# Reading a minibinder interface on a DUF86 domain-containing protein

The surface covered by this minibinder lay on a bacterial DUF86 domain-containing protein and took in the target's N-terminal tip, the helix following it, and a helix from much later in the chain. It was an acidic patch, with aspartates and glutamates set among leucines, a histidine and a tyrosine. The 63-residue binder faced it with its opening loop and first two helices.

Target sequence: MNYDTFKLIHSELIMSVQYIEQDLKLIYSILKSGKFYDNYSDVGNFPLGKLLKSLHELDQELGYSKIKEKDYDLLNQIRELRNYWCHQCYIDFHYIEDSQEHENAFQKVADRLHEDELRVYELQQKIEKLRKNIERKHRHKK

Starting binder: MSYADSPAYTRRIAHLLRRYRDLPEIVLDLFEYASPQIRNERAVRALRRLVRRLLREARRRRR

Predicted structure:
């Protein structure tokens, strides 16, 4: 993988993470009792961890989980994954002076990016489908 | 992670190739990176055919 392709795939991963976080906020806001905009305002500034805890508790309160426990586990892992791809990924190879060591480190990060991007994309697709289903079932909510 | 037999992996690669169809160097690099990781030879041939079509279409757009 070359550096230009890496930057584009990195952008795809970041996009997918943002879409997951937004869809989780929408899901919570629709499922939570009360007015949609009040609920959305309540969670708008939540870190992902707090949002997931709140949504998990809501799922349990409703008596039927809309999100499987293993999907919550993966969503919680997205928090650590997001920290790496936002704050560390370029640092892991940028400052290496030896050209062969630099290339080896870059390709190791690129391989991880490729794996993580697929995992995040698949989860994003699943969460998007769930959000759309919930929107249809609750289209009367104001 | 082993995704050599995953149809989801092949579908994601095809999606990305189409998304970056106006960037021939990215299309080629992504295909060359991904294709050795796909065990299904029919899937690799299908992706190669897609890449060739996208590159032909890119040449036409530049003329």
């Amino acid at each position: 993988m070359n550096y230009d392709t890496f930057k584009l795939i990195h952008s795809e991963l970041i996009m997918s993470v943002q879409y997951i976080e937004q869809d989780l906020k929408l899901i919570y806001s629709i499922l939570k009792s009360g007015k949609f905009y009040d609920n959305y305002s309540d969670v708008g500034n939540f870190p992902l961890g707090k949002l997931l805890k709140s949504l998990h508790e809501l799922d349990q309160e409703l008596g039927y989980s809309k999100i499987k426990e293993k999907d919550y586990d993966l969503l919680n892992q997205i928090r650590e994954l997001r920290n790496y791809w936002c704050h560390q990924c370029y640092i892991d190879f940028h400052y290496i002076e030896d050209s062969q060591e630099h290339e080896n480190a870059f390709q190791k990060v690129a391989d991880r990016l490729h794996e993580d991007e697929l995992r995040v994309y698949e989860l994003q697709q699943k969460i998007e489908k769930l959000r759309k289903n919930i929107e249809r079932k609750h289209r009367h909510k104001k | 992670m082993s995704y050599a037999d995953s149809p989801a992996y092949t579908r994601r690669i095809a999606h990305l190739l189409r998304r970056y169809r106006d960037l021939p160097e990215i299309v080629l690099d992504l295909f060359e990176y991904a294709s050795p990781q796909i065990r299904n030879e029919r899937a690799v041939r299908a992706l190669r055919r897609l890449v060739r079509r996208l590159l032909r279409e890119a040449r036409r757009r530049r003329r």

All structures and binding outcomes here were computed, and none was measured. Each variant was built on and compared with the best design up to that point, called the reference.

## The first helix and the target's glutamates

Variant 1 was R12H. In the starting design, binder Arg12 formed salt bridges with target Glu12 and Glu117 and lay against target Leu118 and Tyr121, linking both target helices. Predicted binding was sharply reduced, and the binder could no longer be placed with confidence. Histidine is shorter than arginine and mostly neutral, so it probably could not span the glutamates or offset their charge.

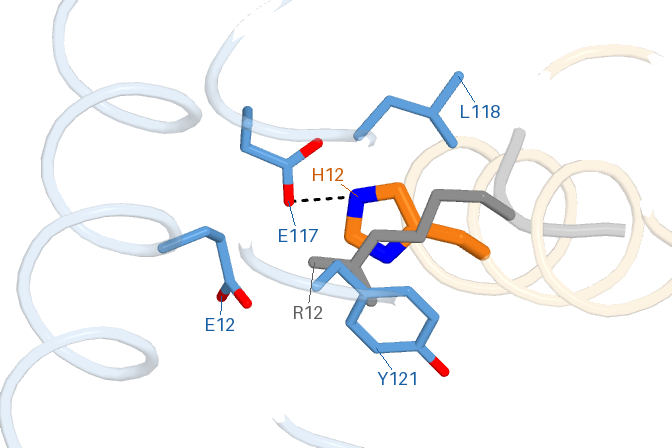
R12H, with the old side chain in gray, the new one in orange, and target Glu12, Glu117, Leu118 and Tyr121 in blue. In every panel, a dashed line is a polar contact in that particular model; the text counts only contacts that most of the models share.

Variant 2, M1R+Y9N+R12F, replaced the same arginine along with binder Met1, which grazed target Glu115, and binder Tyr9, which hydrogen-bonded to target His114 and rested on it and Leu118. The modelled interface deteriorated severely, leaving no reliable bound arrangement. Phenylalanine cannot form salt bridges and asparagine lacks tyrosine's broad ring, so either loss could have contributed.

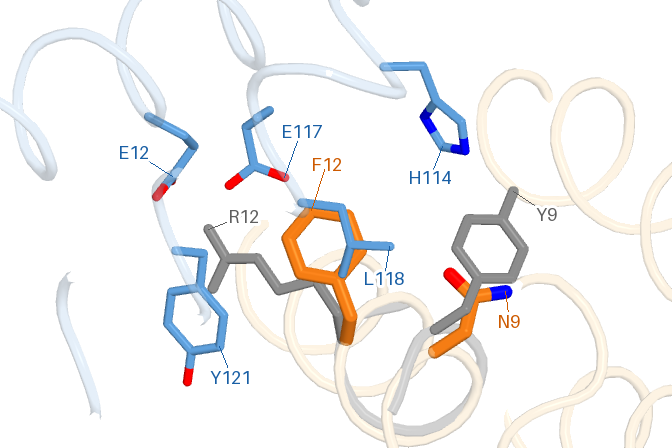
R12F and Y9N laid onto the reference pose, beside target Glu12, His114, Glu117, Leu118 and Tyr121.

## The second helix and the target's N-terminal tip

Variant 3 made the edit Y33R. On the binder's second helix, Tyr33 sat against target Met1 and His114 and hydrogen-bonded to target Asp111. Predicted binding was greatly reduced, with no dependable placement of the binder. Although arginine might seem a natural partner for the aspartate, this site apparently needed a flat ring more than a positive charge.

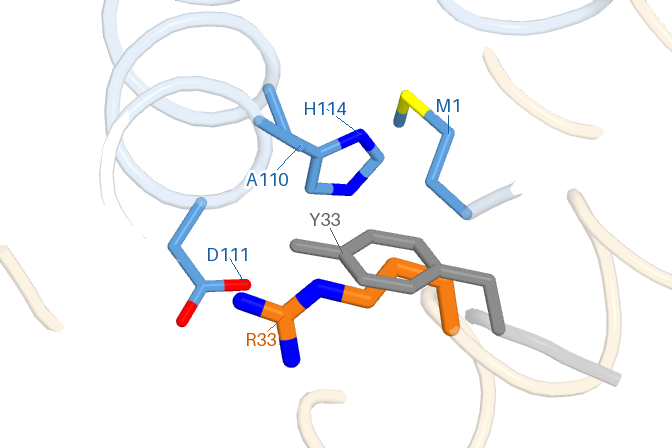
Y33R among target Met1, Ala110, Asp111 and His114.

Variant 4 was I26Y+D29N. Binder Ile26 nestled against target Asp4, Thr5 and Leu8. Binder Asp29 touched target Met1 and Asn2, hydrogen-bonding to Thr5 and to both the backbone and side chain of Asn2. The modelled interface deteriorated. The new tyrosine missed target Thr5, while the asparagine lost target Met1 and the bond to the Asn2 side chain. A poorly fitting ring, the loss of a carboxylate suited to the start of a helix, or both could explain this.

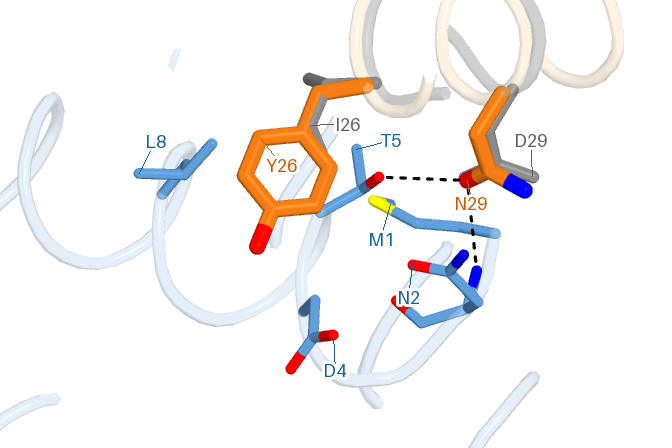
D29N and I26Y facing target Met1, Asn2, Asp4, Thr5 and Leu8.

In variant 5, Y9Q+L16K+Y33K exchanged the binder tyrosines that contacted target His114, along with binder Leu16, which leaned on target Glu12. Predicted binding was heavily reduced, and no trustworthy complex emerged. The edits could not be separated, but adding lysines to face an acidic surface evidently did not make up for the side chains removed.

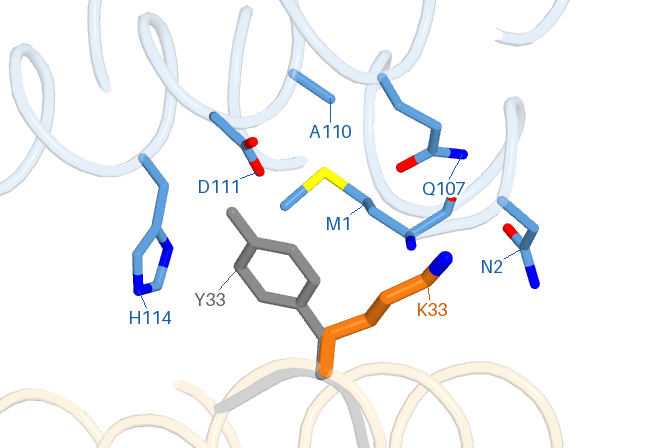
Y33K overlaid on the reference pose, near target Met1, Ala110, Asp111 and His114.

## Side chains facing target Tyr121, Leu8 and Leu118

Variant 6, H15Q, changed a histidine on the binder's first helix that had no lasting contact with the target. Predicted binding was improved, and this became the reference. Binder Gln15 lay against target Tyr121 and hydrogen-bonded to it, suggesting that a flexible amide could reach a partner the histidine ring could not. Elsewhere, binder Leu16 picked up target Ile9, while binder Tyr9 stopped packing against target His114.

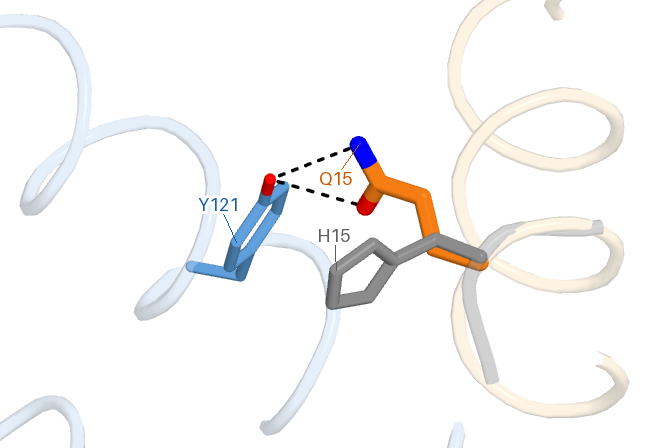
H15Q next to target Tyr121.

Variant 7 was I26V, which trimmed a carbon from the binder side chain covering target Asp4, Thr5 and Leu8. Predicted binding was reduced. Valine reached only Leu8, so isoleucine's extra length probably mattered. The larger tyrosine had also lost contact here, which pointed to a need for shape as well as size.

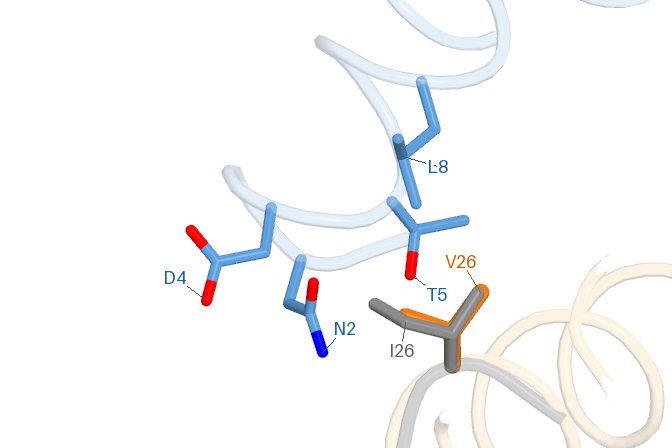
I26V with target Asn2, Asp4, Thr5 and Leu8.

Variant 8, Y3N, altered the binder's opening loop, where Tyr3 rested on target Glu115 in the current reference. Predicted binding was essentially unchanged, and the edit was not kept. The asparagine touched target Leu118 instead, so the loop may have traded one modest contact for another.

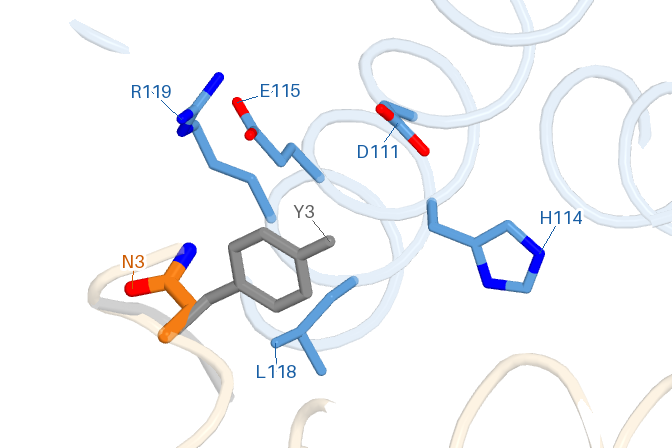
Y3N near target His114, Glu115 and Leu118.

Variant 9 introduced R12M at the binder arginine that bridged target Glu12 and Glu117 and lay along Leu118 and Tyr121. The modelled interface deteriorated drastically, and the binder's position became uncertain. Methionine offers a long, flexible chain without the charge, so the result suggested that packing alone could not replace the salt bridges.

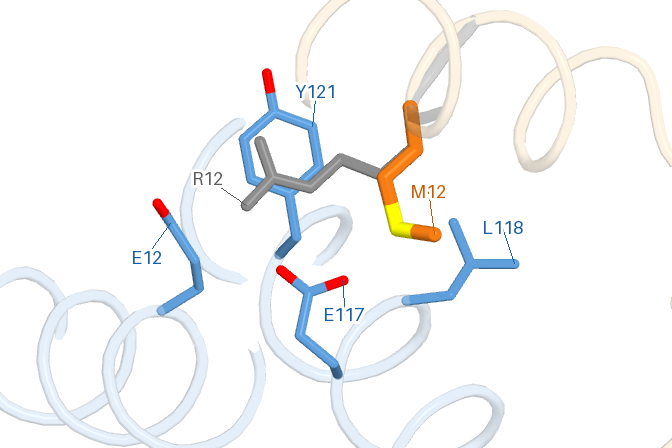
R12M superimposed on the reference pose, with target Glu12, Glu117, Leu118 and Tyr121.

## The patch around target Asp111, His114 and Glu115

Variant 10 combined Y3F+L23N+Q37F. Binder Tyr3 contacted target Glu115, binder Leu23 only brushed target Leu8, and binder Gln37 had no regular partner. Predicted binding was reduced. Binder Phe3 met target Glu115 and Leu118, binder Asn23 made no stable contact, and target Asp111 was skimmed by binder Phe37 and newly packed against binder Tyr33. These contacts did not explain the decline.

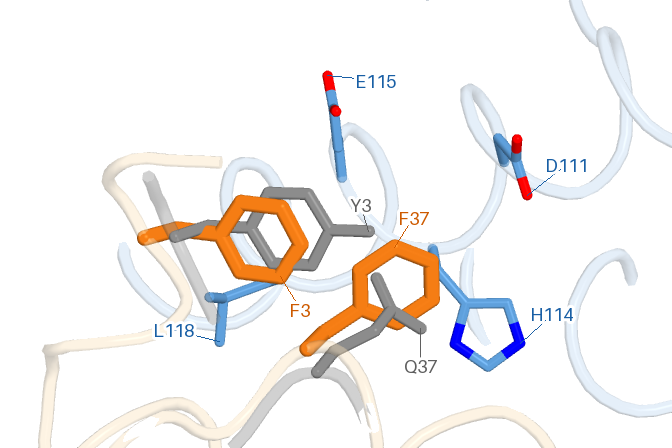
Y3F and Q37F alongside target Asp111, His114, Glu115 and Leu118.

Variant 11, Y3W+Y33F, changed the binder ring resting on target Glu115 and removed the hydroxyl that bonded to target Asp111. Predicted binding was about unchanged, so the reference stood. Binder Trp3 covered target His114 and Glu115, and binder Phe33 fitted against target Met1, Asp111 and His114. Binder Tyr20 lost its packing with target Glu12. The hydroxyl at position 33 seemed dispensable, although opposing effects of the edits could have cancelled.

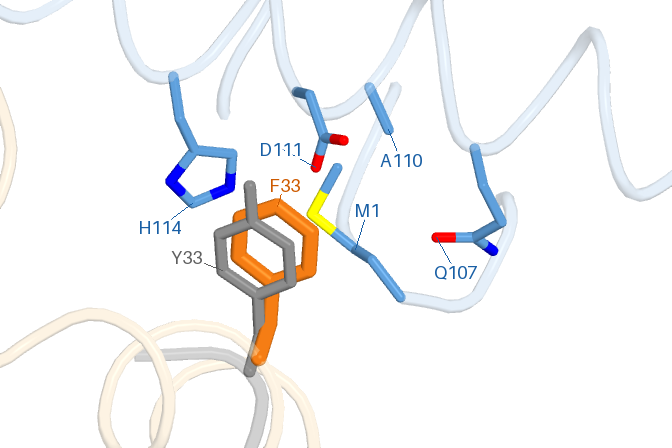
Y33F with target Met1, Ala110, Asp111 and His114.

Variant 12 was Y3W+R63Q, replacing the binder tyrosine at target Glu115 and the binder's C-terminal arginine, which had no consistent contact with the target. The modelled interface improved, and both edits were carried forward. Binder Trp3 again reached target His114 as well as Glu115, while binder Gln63 stayed out of the interface. The larger ring was a plausible cause, but Y3W was never tested alone and its previous pairing had brought no gain.

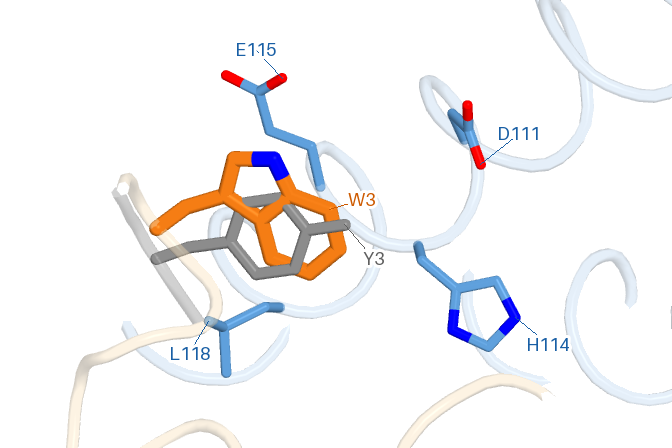
Y3W beside target Asp111, His114, Glu115 and Leu118.

In variant 13, Q37R replaced a glutamine on the binder's second helix that still had no regular target partner. Predicted binding was improved, making this the reference. Binder Arg37 formed a salt bridge with target Asp111. Length and positive charge probably let it engage a carboxylate that glutamine had missed and phenylalanine had only skimmed.

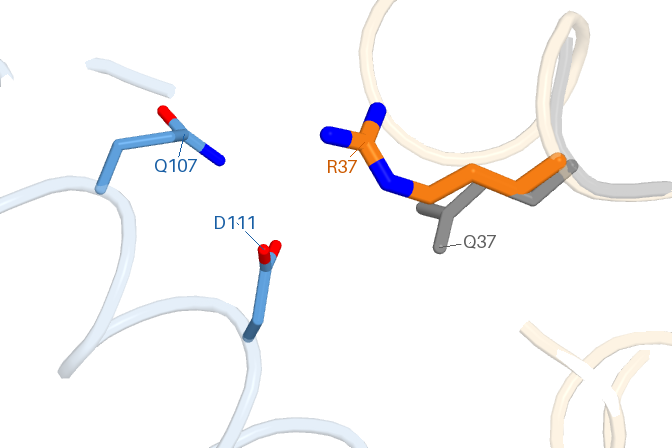
Q37R with target Gln107 and Asp111.

Variant 14 carried Y33F+P36A+L55V. Binder Tyr33 still touched target Met1 and His114 and bonded to Asp111, whereas Pro36 and Leu55, in the binder's second and third helices, made no sustained target contact. The modelled interface improved, and all three edits entered the reference.

Binder Phe33 settled against target Met1, Ala110, Asp111 and His114, while binder Ala36 and Val55 remained off the interface. Binder Trp3 gained target Asp111 and binder Tyr9 regained its packing with target His114, though binder Leu16 lost target Ile9. The ring may have seated more closely without its hydroxyl, and alanine may have steadied the helix, but no single edit could be credited.

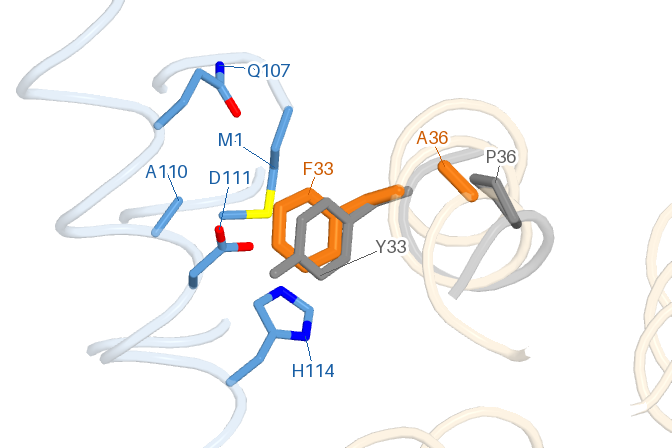
Y33F and P36A with target Met1, Ala110, Asp111 and His114.

Variant 15, M1P, replaced the binder's first residue, which by then lay against target Asp111. Predicted binding was effectively unchanged, and methionine stayed. Proline made no lasting contact, suggesting that this touch from the end of the chain contributed little.

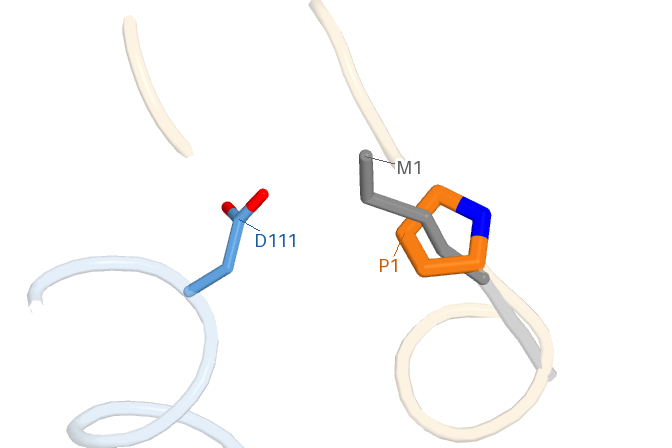
Binder edit M1P near target Asp111.

## Along and between the target's helices

Variant 16 was L30Q, at a leucine on the binder's second helix that rested on target Thr5. Predicted binding was reduced. The glutamine only grazed target Thr5, Ile9 and His114. Binder Leu16 recovered target Ile9, but binder Tyr9 lost both its hydrogen bond and its packing with target His114. A polar amide probably filled this space less well and unsettled its neighbours.

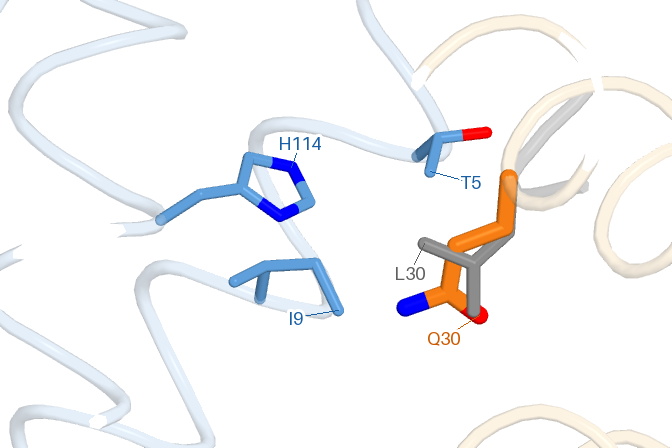
L30Q among target Thr5, Ile9 and His114.

Variant 17 brought together L17H+I26T+A36P. Of the binder residues replaced, only Ile26 consistently touched the target, at Asp4, Thr5 and Leu8. The modelled interface deteriorated badly. Threonine kept only target Leu8, as valine had, and binder His17 and Pro36 found no partners. Packing was also lost between binder Trp3 and target Asp111, and between binder Tyr9 and target His114. Both contacts had appeared in the variant that removed this proline, hinting at an effect on helix geometry, though any of the edits could have contributed.

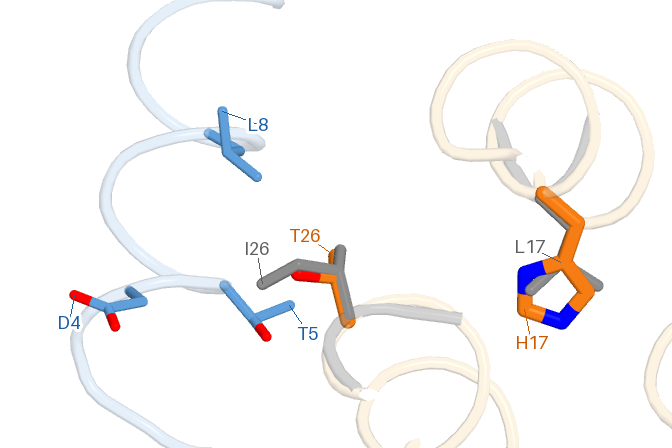
I26T and L17H with target Asp4, Thr5 and Leu8.

Variant 18, R12Y+R37N, exchanged the binder arginine paired with target Glu12 and Glu117 and the one paired with target Asp111. Predicted binding was steeply reduced, with no credible docked arrangement. Neither replacement carries a positive charge, so lost salt bridges were the likely cause, although each edit's share was unknown.

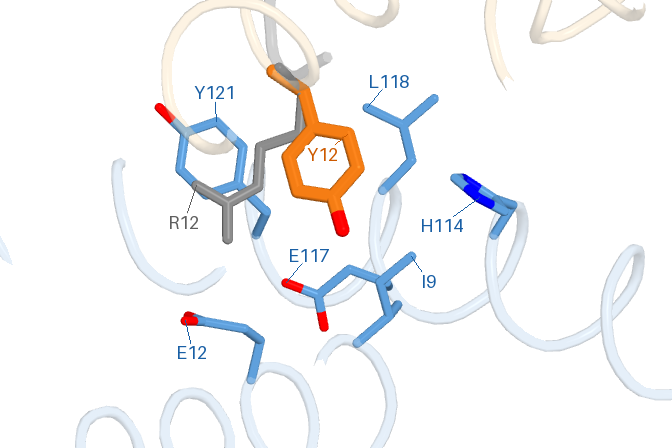
R12Y surrounded by target Ile9, Glu12, His114, Glu117, Leu118 and Tyr121.

## The whole interface

The best design overall was variant 14, which carried Y3W+H15Q+Y33F+P36A+Q37R+L55V+R63Q. Its predicted binding was greatly improved over the start, and its interface was modelled with confidence.

Final binder: MSWADSPAYTRRIAQLLRRYRDLPEIVLDLFEFASARIRNERAVRALRRLVRRLVREARRRRQ

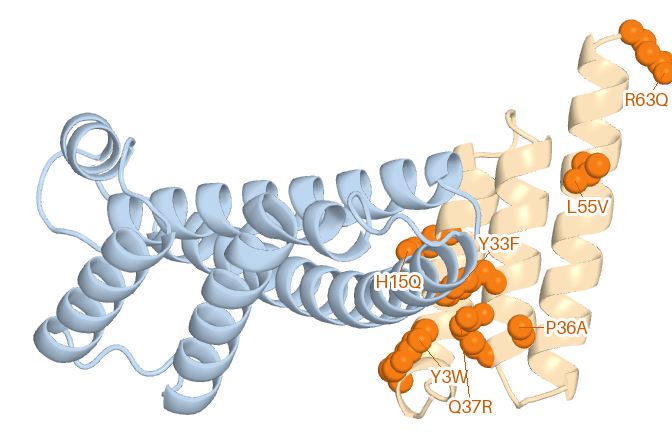
The final complex, with the target in pale blue, the binder in pale orange, and side chains that differ from the start as orange spheres.

The predictions favored positive charge placed where it could pair with particular target carboxylates. Binder Arg12, between target Glu12 and Glu117, was the clearest case, and binder Arg37 added a useful link to target Asp111. They also favored glutamine at binder position 15 to meet target Tyr121, an aromatic ring at 33 against target Met1 and His114, and isoleucine at 26 and leucine at 30 along the target's N-terminal helix.

Binder Tyr9 and Asp29 looked worth keeping for their hydrogen bonds, although they were only edited in combination. Binder Arg19 and Tyr20 engaged target Glu12 but were never varied. The opening loop was more forgiving, with tryptophan at position 3 in the best design. The changes to avoid, by these predictions, were neutralizing binder position 12, shortening 26, making 30 polar, and trading the ring at 33 for a positive charge simply because the target was acidic.